The site on this DUF2622 domain-containing protein from Enterobacterales posed a problem of mixed chemistry. Glutamates and lysines lay among small polar groups and scattered hydrophobic side chains, so a binder had to cover nonpolar surface without stranding a charge. The binder was a 120-residue nanobody, numbered here sequentially along its chain. Nothing was tested at the bench: all structures and effects on binding were computed predictions.

Target sequence: MPEFTVRVELSDPENADYVLLTQKMEKEGFKKEINGLKGKYILPLAEFNYHTETKGHKEVIELAFSIAEKITLNPAILVTEVKNRAWKGLERL

Starting nanobody: DVQLVESGGGLVQPGGSLRLSCAASGDVSSILVMGWYRQAPGKQRELVATIFVGGSTYYADSVKGRFTISRDNAKNTVYLQMNSLRPEDTAVYYCNARPAINPYGLERYWGQGTLVTVSS

Modelled complex:
Amino acid sequence: MPEFTVRVELSDPENADYVLLTQKMEKEGFKKEINGLKGKYILPLAEFNYHTETKGHKEVIELAFSIAEKITLNPAILVTEVKNRAWKGLERL
Amino acid sequence: DVQLVESGGGLVQPGGSLRLSCAASGDVSSILVMGWYRQAPGKQRELVATIFVGGSTYYADSVKGRFTISRDNAKNTVYLQMNSLRPEDTAVYYCNARPAINPYGLERYWGQGTLVTVSS
Repeated sequence: MPEFTVRVELSDPENADYVLLTQKMEKEGFKKEINGLKGKYILPLAEFNYHTETKGHKEVIELAFSIAEKITLNPAILVTEVKNRAWKGLERL
Repeated sequence: DVQLVESGGGLVQPGGSLRLSCAASGDVSSILVMGWYRQAPGKQRELVATIFVGGSTYYADSVKGRFTISRDNAKNTVYLQMNSLRPEDTAVYYCNARPAINPYGLERYWGQGTLVTVSS
């Protein structure tokens, strides 16, 4: 199953409403956590995990952009299709 | 800062039910995740359940199917409905909140805990 890391930068750093972004993104199937060997970990602020059997990276970015642009003008979004990921310092659930 | 007040603990018979509440106040708009942890005497504190601001939930295997976490966003309150309680569920239950303000922060906000005792 394809898996994507999605990073969303909102344009207003003083009022970065990442809680609202997370709420709206979760309702569309984006997740704030990833699975590790010792359990689930919380992704950094502005990052999401997305699993899909039907979408490629271009469709994933359009979905994420449609959510983010309702929160701020000109959000910056990067979508990466995951082959492997590593992390240190993420908070475990 | 965020303040958390738990309530709903008490003494209950095996097979019984309790509902825990955790009311958050202060800078509540920053809260991304809330959850419940528990600590039995002589044991490590363990995750029970979490709920993300968008409604996603996660449960420890030991409580799946028996416990339900829910959130009332208007009241900034998280609930833990505990059904089919067992003596092994006896613990102090702690509410936890995690803000989205500080990507480098290790801080978590904790309540003072509420005691749940499951005994005949």

At the start, the nanobody's CDR1 and CDR2 met a target helix carrying Val19, Thr22, Gln23 and Glu26. CDR2 also reached the target's Lys32, Glu33 and Lys40, while CDR3 met Ile42 and the C-terminal residues Glu91 and Arg92. Each mutant was compared with the parent sequence, meaning the best design up to that point. Throughout, mutated residues belong to the nanobody and the residues they touched belong to the target.

F52W enlarged the CDR2 phenylalanine that packed against the target's Glu26, Lys32 and Leu93. It appeared to impair predicted binding and was dropped. No reliable binding orientation emerged, perhaps because the indole was too large for the space between those side chains.

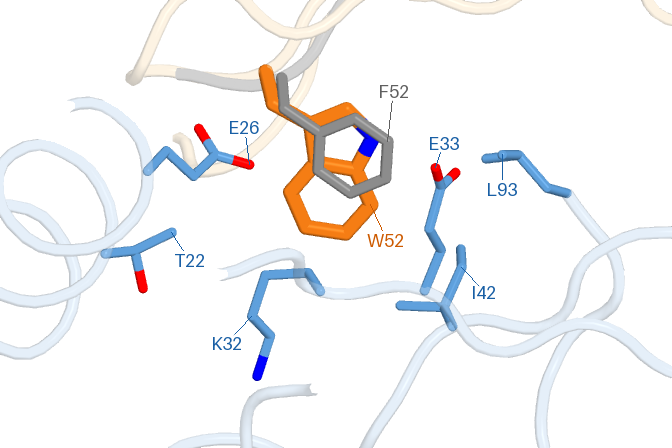
F52W among target Glu26, Lys32 and Leu93, with the old side chain gray, the new one orange and target residues blue. In every panel, a dashed line is a polar contact in that particular model; the text follows the consensus of the predictions, so the two can differ.

S29N+I31R+F52I changed two CDR1 residues that only grazed Val19, together with Phe52. The combination seemed to hurt modelled binding and left the nanobody's position uncertain. Isoleucine may have been a poor substitute for a flat ring, although the CDR1 mutations could also have contributed.

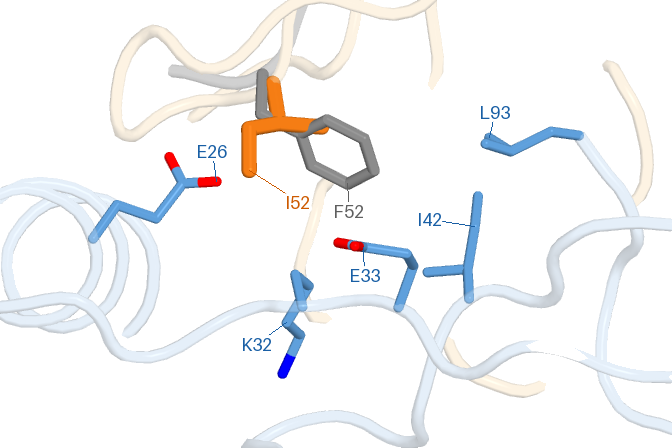
F52I, overlaid on the parent's pose, near target Glu26, Lys32 and Leu93.

F52L+V53T+G54A altered three consecutive CDR2 residues. Next to Phe52, Val53 rested on the helix at Val19, Thr22 and Gln23, and the Gly54 backbone hydrogen-bonded to Glu26. The predicted interface was likely worse than the parent's, and no dependable complex was obtained. Ring loss, a hydroxyl on a packing surface and a more restricted backbone were all plausible causes.

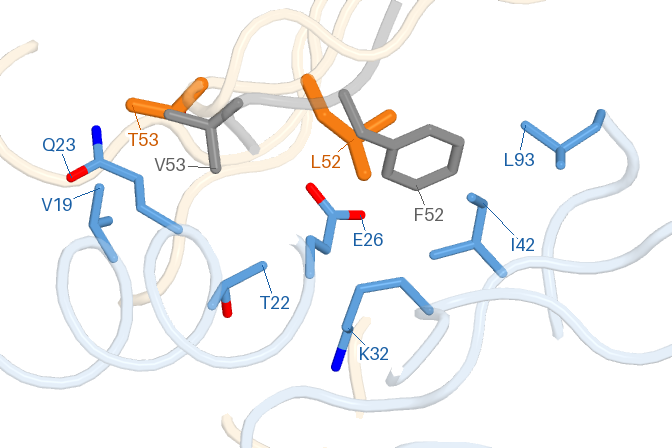
F52L and V53T beside target Val19, Thr22, Glu26 and Lys32.

I31V+L32D+R98M changed Ile31, at the edge of Val19, and Leu32, which packed on Thr22 and Lys32. It also replaced CDR3 Arg98, which lay against Ile42, formed a salt bridge with Glu91 and hydrogen-bonded to the Arg92 backbone. Predicted binding appeared to weaken, with no settled orientation. Methionine could not supply the salt bridge, and aspartate put a charge where leucine had packed, so either may have mattered.

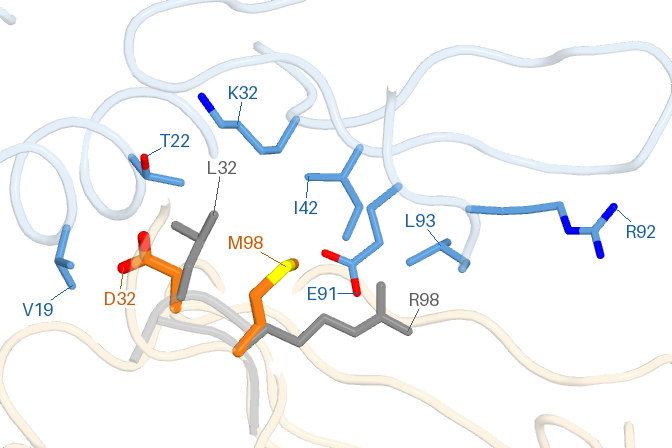
R98M and L32D, overlaid on the parent's pose, near target Thr22, Lys32, Glu91 and Arg92.

V53R put a long cation in place of the valine resting on Val19, Thr22 and Gln23. It seemed to harm binding in the model, which could not place the mutant with confidence. Although the target's Glu26 was nearby, this spot probably suited compact nonpolar packing better than a bulky charge.

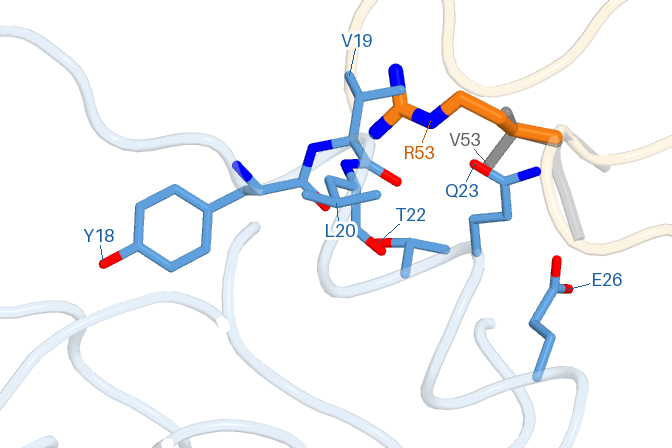
V53R, overlaid on the parent's pose, by target Val19, Thr22, Gln23 and Glu26.

V33Q+G54D+S56N+R98Y changed CDR1 Val33, which brushed Ile42, both Gly54 and Ser56, which hydrogen-bonded to Glu26, and the salt-bridging Arg98. The computed interface was likely poorer than the parent's, and its geometry was unresolved. An aspartate beside the target's Glu26 could have been repulsive, but its effect could not be separated from the other three.

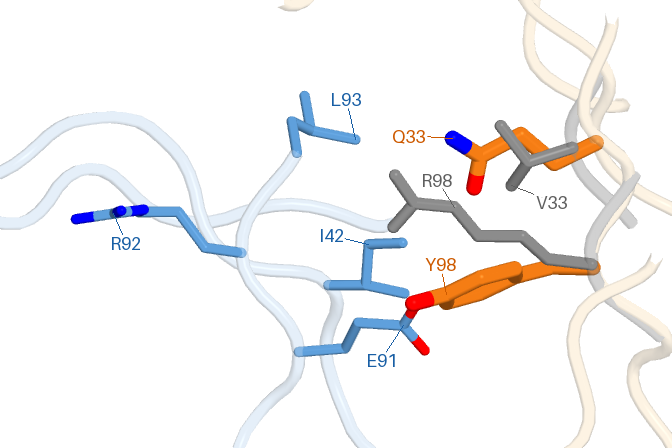
R98Y and V33Q, overlaid on the parent's pose, near target Ile42, Glu91 and Arg92.

S56T added a methyl group to the CDR2 serine that hydrogen-bonded to Glu26. It appeared to improve predicted binding greatly, and this mutant became the parent sequence. Thr56 bonded to Glu26 through both side chain and backbone. Elsewhere, the nanobody's Leu32 gained packing on target Leu45, and its Ile101 gained a backbone hydrogen bond to target Asn15. The branched side chain probably steadied the loop while preserving the hydroxyl.

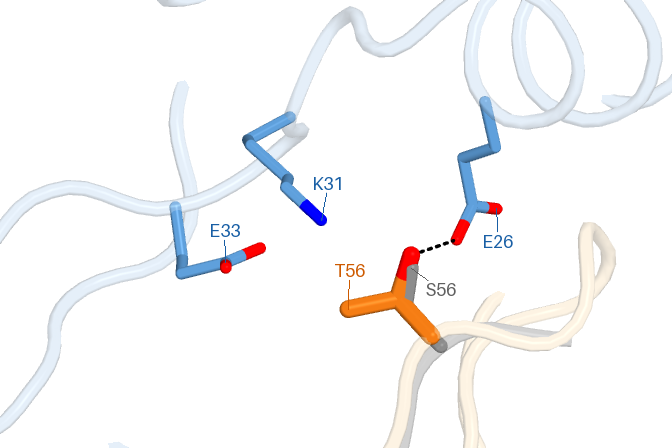
S56T beside target Glu26, Lys31 and Glu33.

F52L+V53T+R98I+P103G replaced Phe52, which now also packed on Glu33 and Ile42, along with Val53 on the helix and Arg98 at Glu91. CDR3 Pro103 had shared a backbone hydrogen bond with Leu45. The set seemed to hurt predicted binding badly, and no trustworthy arrangement was found. With several contacts disturbed at once, no single cause could be assigned.

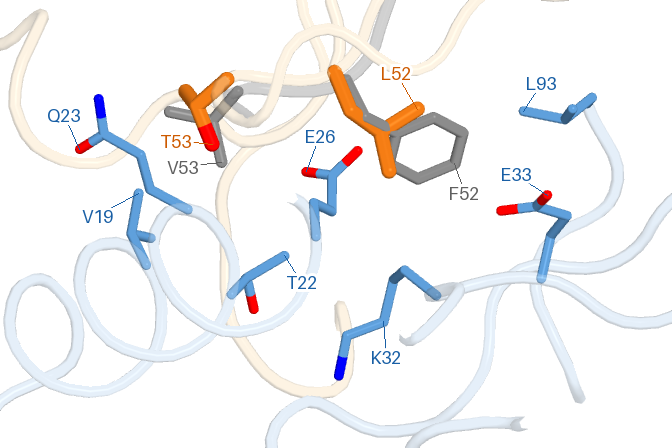
F52L and V53T, overlaid on the parent's pose, near target Val19, Thr22, Glu26 and Lys32.

S30I+G54L+I101L+Y104H changed two marginal residues, CDR1 Ser30 near Asn15, Ala16 and Val19, and CDR3 Tyr104 near Arg7 and Pro44. Gly54 and Ile101 had made backbone hydrogen bonds to Glu26 and Asn15, respectively. The modelled interface was likely far worse than the parent's, with no clear orientation. Leucine at position 54 may have crowded the helix, though this was not tested alone.

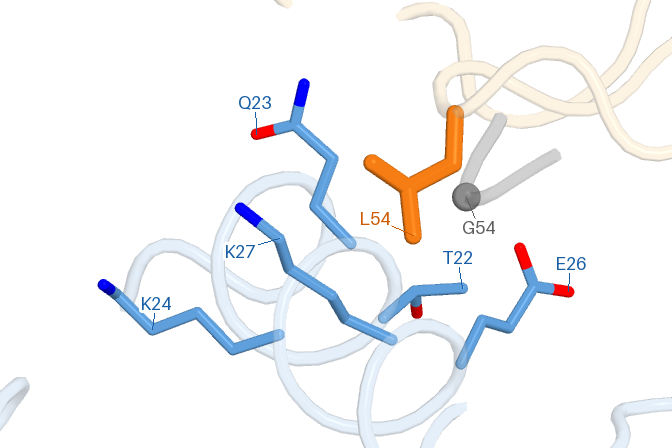
G54L next to target Gln23, Glu26 and Lys27.

A100V+P103M changed two CDR3 residues. Ala100 packed on Asn15 and Leu45 and made a backbone hydrogen bond to Asn15, while Pro103 had its backbone bond to Leu45. The pair appeared to improve predicted binding and was carried forward. Val100 kept the alanine's contacts, Met103 only skimmed Leu45, and the nanobody's Leu32 traded packing on target Leu45 for Lys32. Valine may have filled the space better, but the contacts did not clearly explain the gain.

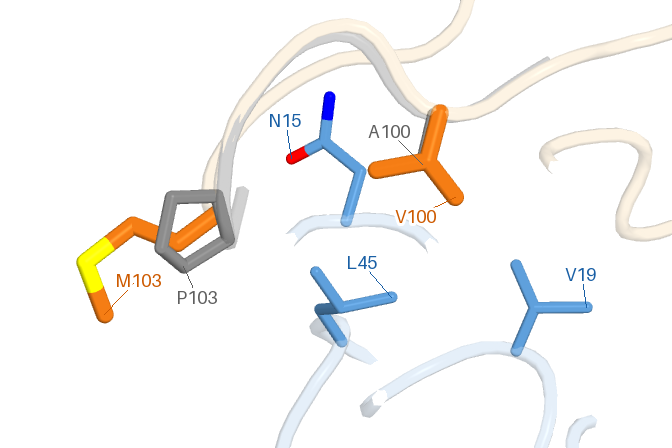
A100V and P103M by target Asn15, Val19 and Leu45.

V53I+M103E lengthened the valine on Val19, Thr22 and Gln23 and charged the methionine that skimmed Leu45. It seemed to damage modelled binding severely and was set aside. Ile53 kept Thr22 and Gln23 but lost Val19, and Glu103 remained peripheral. The nanobody's Leu32, Phe52 and Val100 also lost packing on target Lys32, Glu33 and Asn15, respectively. Either extra bulk against the helix or a carboxylate near a leucine could have shifted the fit.

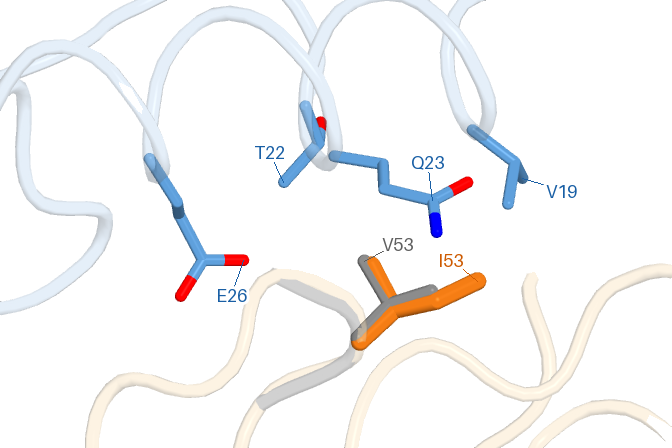
V53I against target Val19, Thr22 and Gln23.

R98Y on its own replaced the arginine that paired with Glu91, bonded to the Arg92 backbone and packed on Leu93. The predicted interface was likely much worse than the parent's. Tyr98 packed on Ile42 and Glu91 and kept a hydrogen bond to Arg92, but the salt bridge was gone, as were the three packing contacts just described for nanobody Leu32, Phe52 and Val100. The positive charge was probably what the ring could not replace.

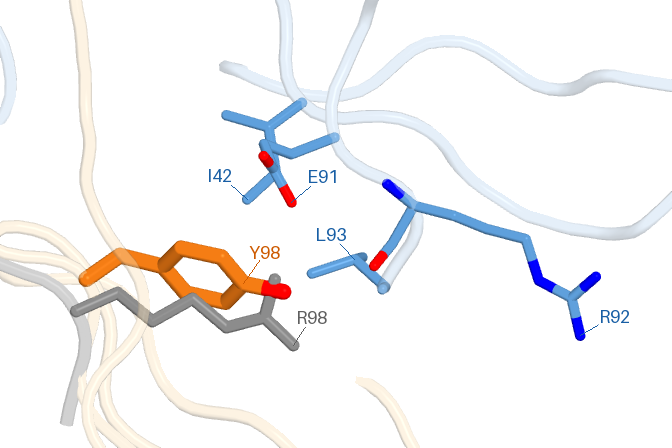
R98Y among target Ile42, Glu91, Arg92 and Leu93.

F52Y+V53D+R108Y changed the two CDR2 packing residues and CDR3 Arg108, which formed a second salt bridge with Glu91. It appeared to impair predicted binding greatly, leaving no credible placement. Adding polarity to two nonpolar contacts and removing an ion pair could each have been costly.

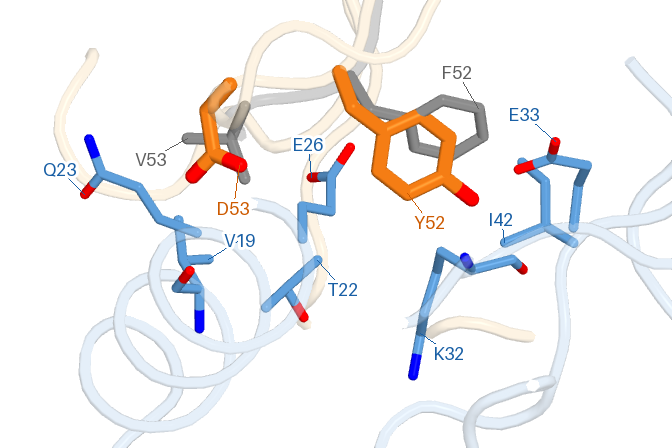
F52Y and V53D, overlaid on the parent's pose, near target Val19, Thr22, Glu26 and Lys32.

F52Y alone added a hydroxyl to the ring packed among Glu26, Lys32, Glu33, Ile42 and Leu93. It seemed to hurt computed binding sharply, and the orientation was again undetermined. As with tryptophan, the result suggested an enclosed site with little room for a larger or more polar ring.

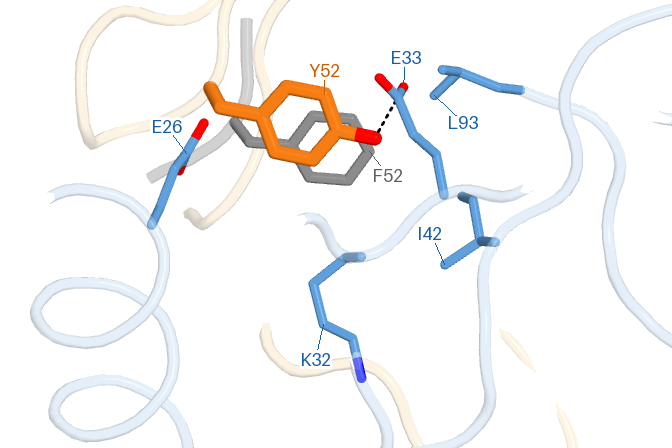
F52Y among target Glu26, Lys32, Glu33, Ile42 and Leu93.

F52M+Y58R+N102T replaced that same ring, CDR2 Tyr58, which now packed only on Lys40, and CDR3 Asn102, which lightly touched Asn15 and Leu45. The modelled interface was likely far poorer than the parent's and had no reliable geometry. Methionine may have lacked the necessary shape, and arginine may have been repelled by the target's Lys40.

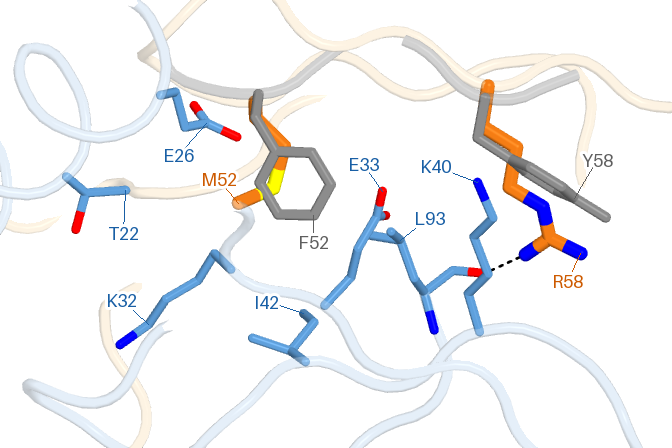
F52M and Y58R near target Glu26, Lys32, Glu33 and Lys40.

G54N+T56Y+R98N changed both residues that hydrogen-bonded to Glu26 and the arginine paired with Glu91. Predicted binding appeared to fall steeply, and the model could not settle on a complex. Disturbing the partners of both glutamates was a plausible cause, although the individual costs were unknown.

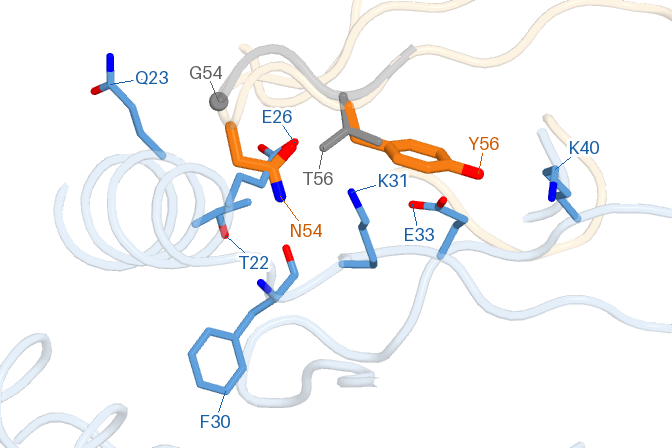
T56Y and G54N, overlaid on the parent's pose, near target Glu26, Lys31 and Glu33.

G54Y placed an aromatic side chain on the glycine whose backbone bonded to Glu26. It seemed very harmful to modelled binding, and no convincing orientation remained. Glycine probably allowed a close approach to the helix, or a loop conformation that other residues adopt poorly. Either would fit the earlier mutants containing alanine, aspartate, leucine or asparagine here.

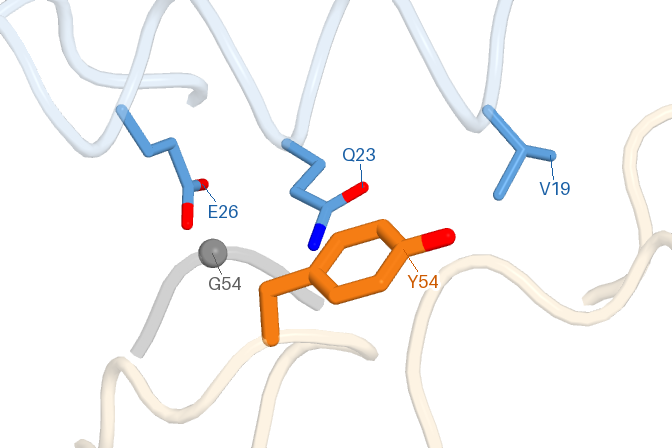
G54Y beside target Val19, Gln23 and Glu26.

V33L+Y58N+I101A changed Val33 at the fringe of Ile42, Tyr58 on Lys40, and Ile101, whose backbone bonded to Asn15. The predicted interface was likely better than the parent's, and all three mutations were kept. Leu33 packed on Ile42, and Asn58 hydrogen-bonded to Glu33 and Lys40 while packing on Lys40 and Leu93. Ala101 barely reached Asn15, and the nanobody's Leu32 lost its packing on target Lys32. A longer aliphatic chain and an amide able to engage both charges may together have outweighed those losses.

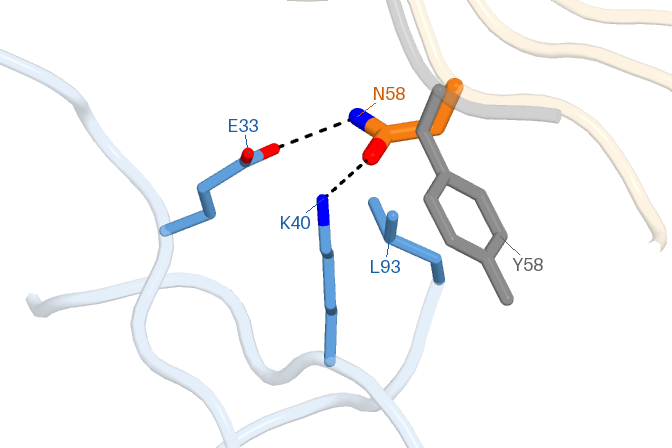
Y58N with target Glu33, Lys40 and Leu93.

S30L+G55L+P99A+E107R changed Ser30, which grazed Asn15 and Val19, and CDR2 Gly55, which grazed Glu26. Pro99 and Glu107 in CDR3 had no stable target contact. The set appeared to strengthen predicted binding and was adopted. Leu30 packed on Asn15 and Ala16, while Leu55 stayed marginal and Ala99 and Arg107 made no steady contact. The nanobody's Arg98 gained packing on target Glu91 and its Ala101 a backbone bond to Asn15, though its Leu32 lost Val19. The new leucine packing may have helped, but indirect effects on CDR3 were also possible.

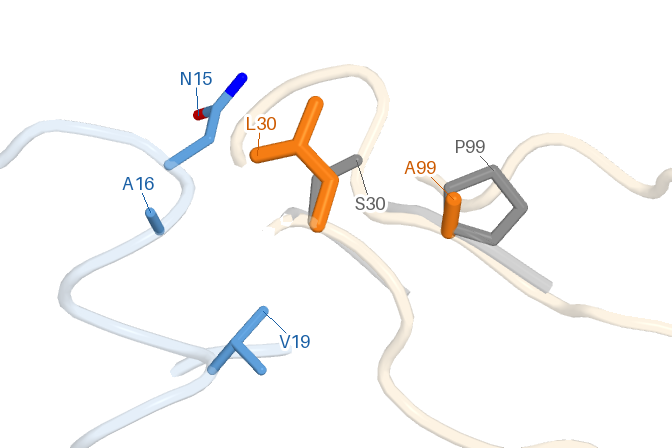
S30L and P99A, shown with target Asn15, Ala16 and Val19.

The best design overall carried S30L+V33L+G55L+T56 in its first two CDRs, the threonine coming from S56T, together with Y58N and the CDR3 mutations P99A+A100V+I101A+P103M+E107R. It was predicted to bind far better than the starting nanobody, with a confidently modelled interface.

Final nanobody: DVQLVESGGGLVQPGGSLRLSCAASGDVSLILLMGWYRQAPGKQRELVATIFVGLTTNYADSVKGRFTISRDNAKNTVYLQMNSLRPEDTAVYYCNARAVANMYGLRRYWGQGTLVTVSS

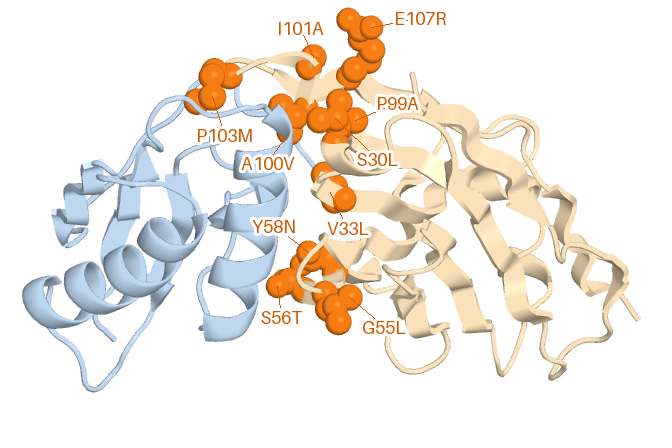
The final complex, with the target pale blue, the nanobody pale orange and side chains that differ from the start as orange spheres.

The predictions favored a tightly specified CDR2 and a positive charge in CDR3. The nanobody did best with phenylalanine at 52, packed among target Glu26, Lys32, Glu33 and Leu93, and valine at 53 against the helix. Glycine at 54 and threonine at 56 supplied hydrogen bonds to target Glu26, and S56T was the only gain traced to a single mutation. Arg98 and Arg108 paired with target Glu91, although only Arg98 was tested alone.

Around this core, the predictions favored aliphatic residues on the nanobody: Leu30 on target Asn15 and Ala16, Leu32 on Thr22, Leu33 on Ile42, and Val100 and Met103 on Leu45. They also favored an amide at 58 between target Glu33 and Lys40. Apart from Leu32, which was present from the start, these residues arrived in groups, so their individual value remained uncertain. The changes that the predictions most clearly argued against were a larger or more polar ring at 52, a long charged side chain at 53, bulk at 54 and loss of the positive charge at 98.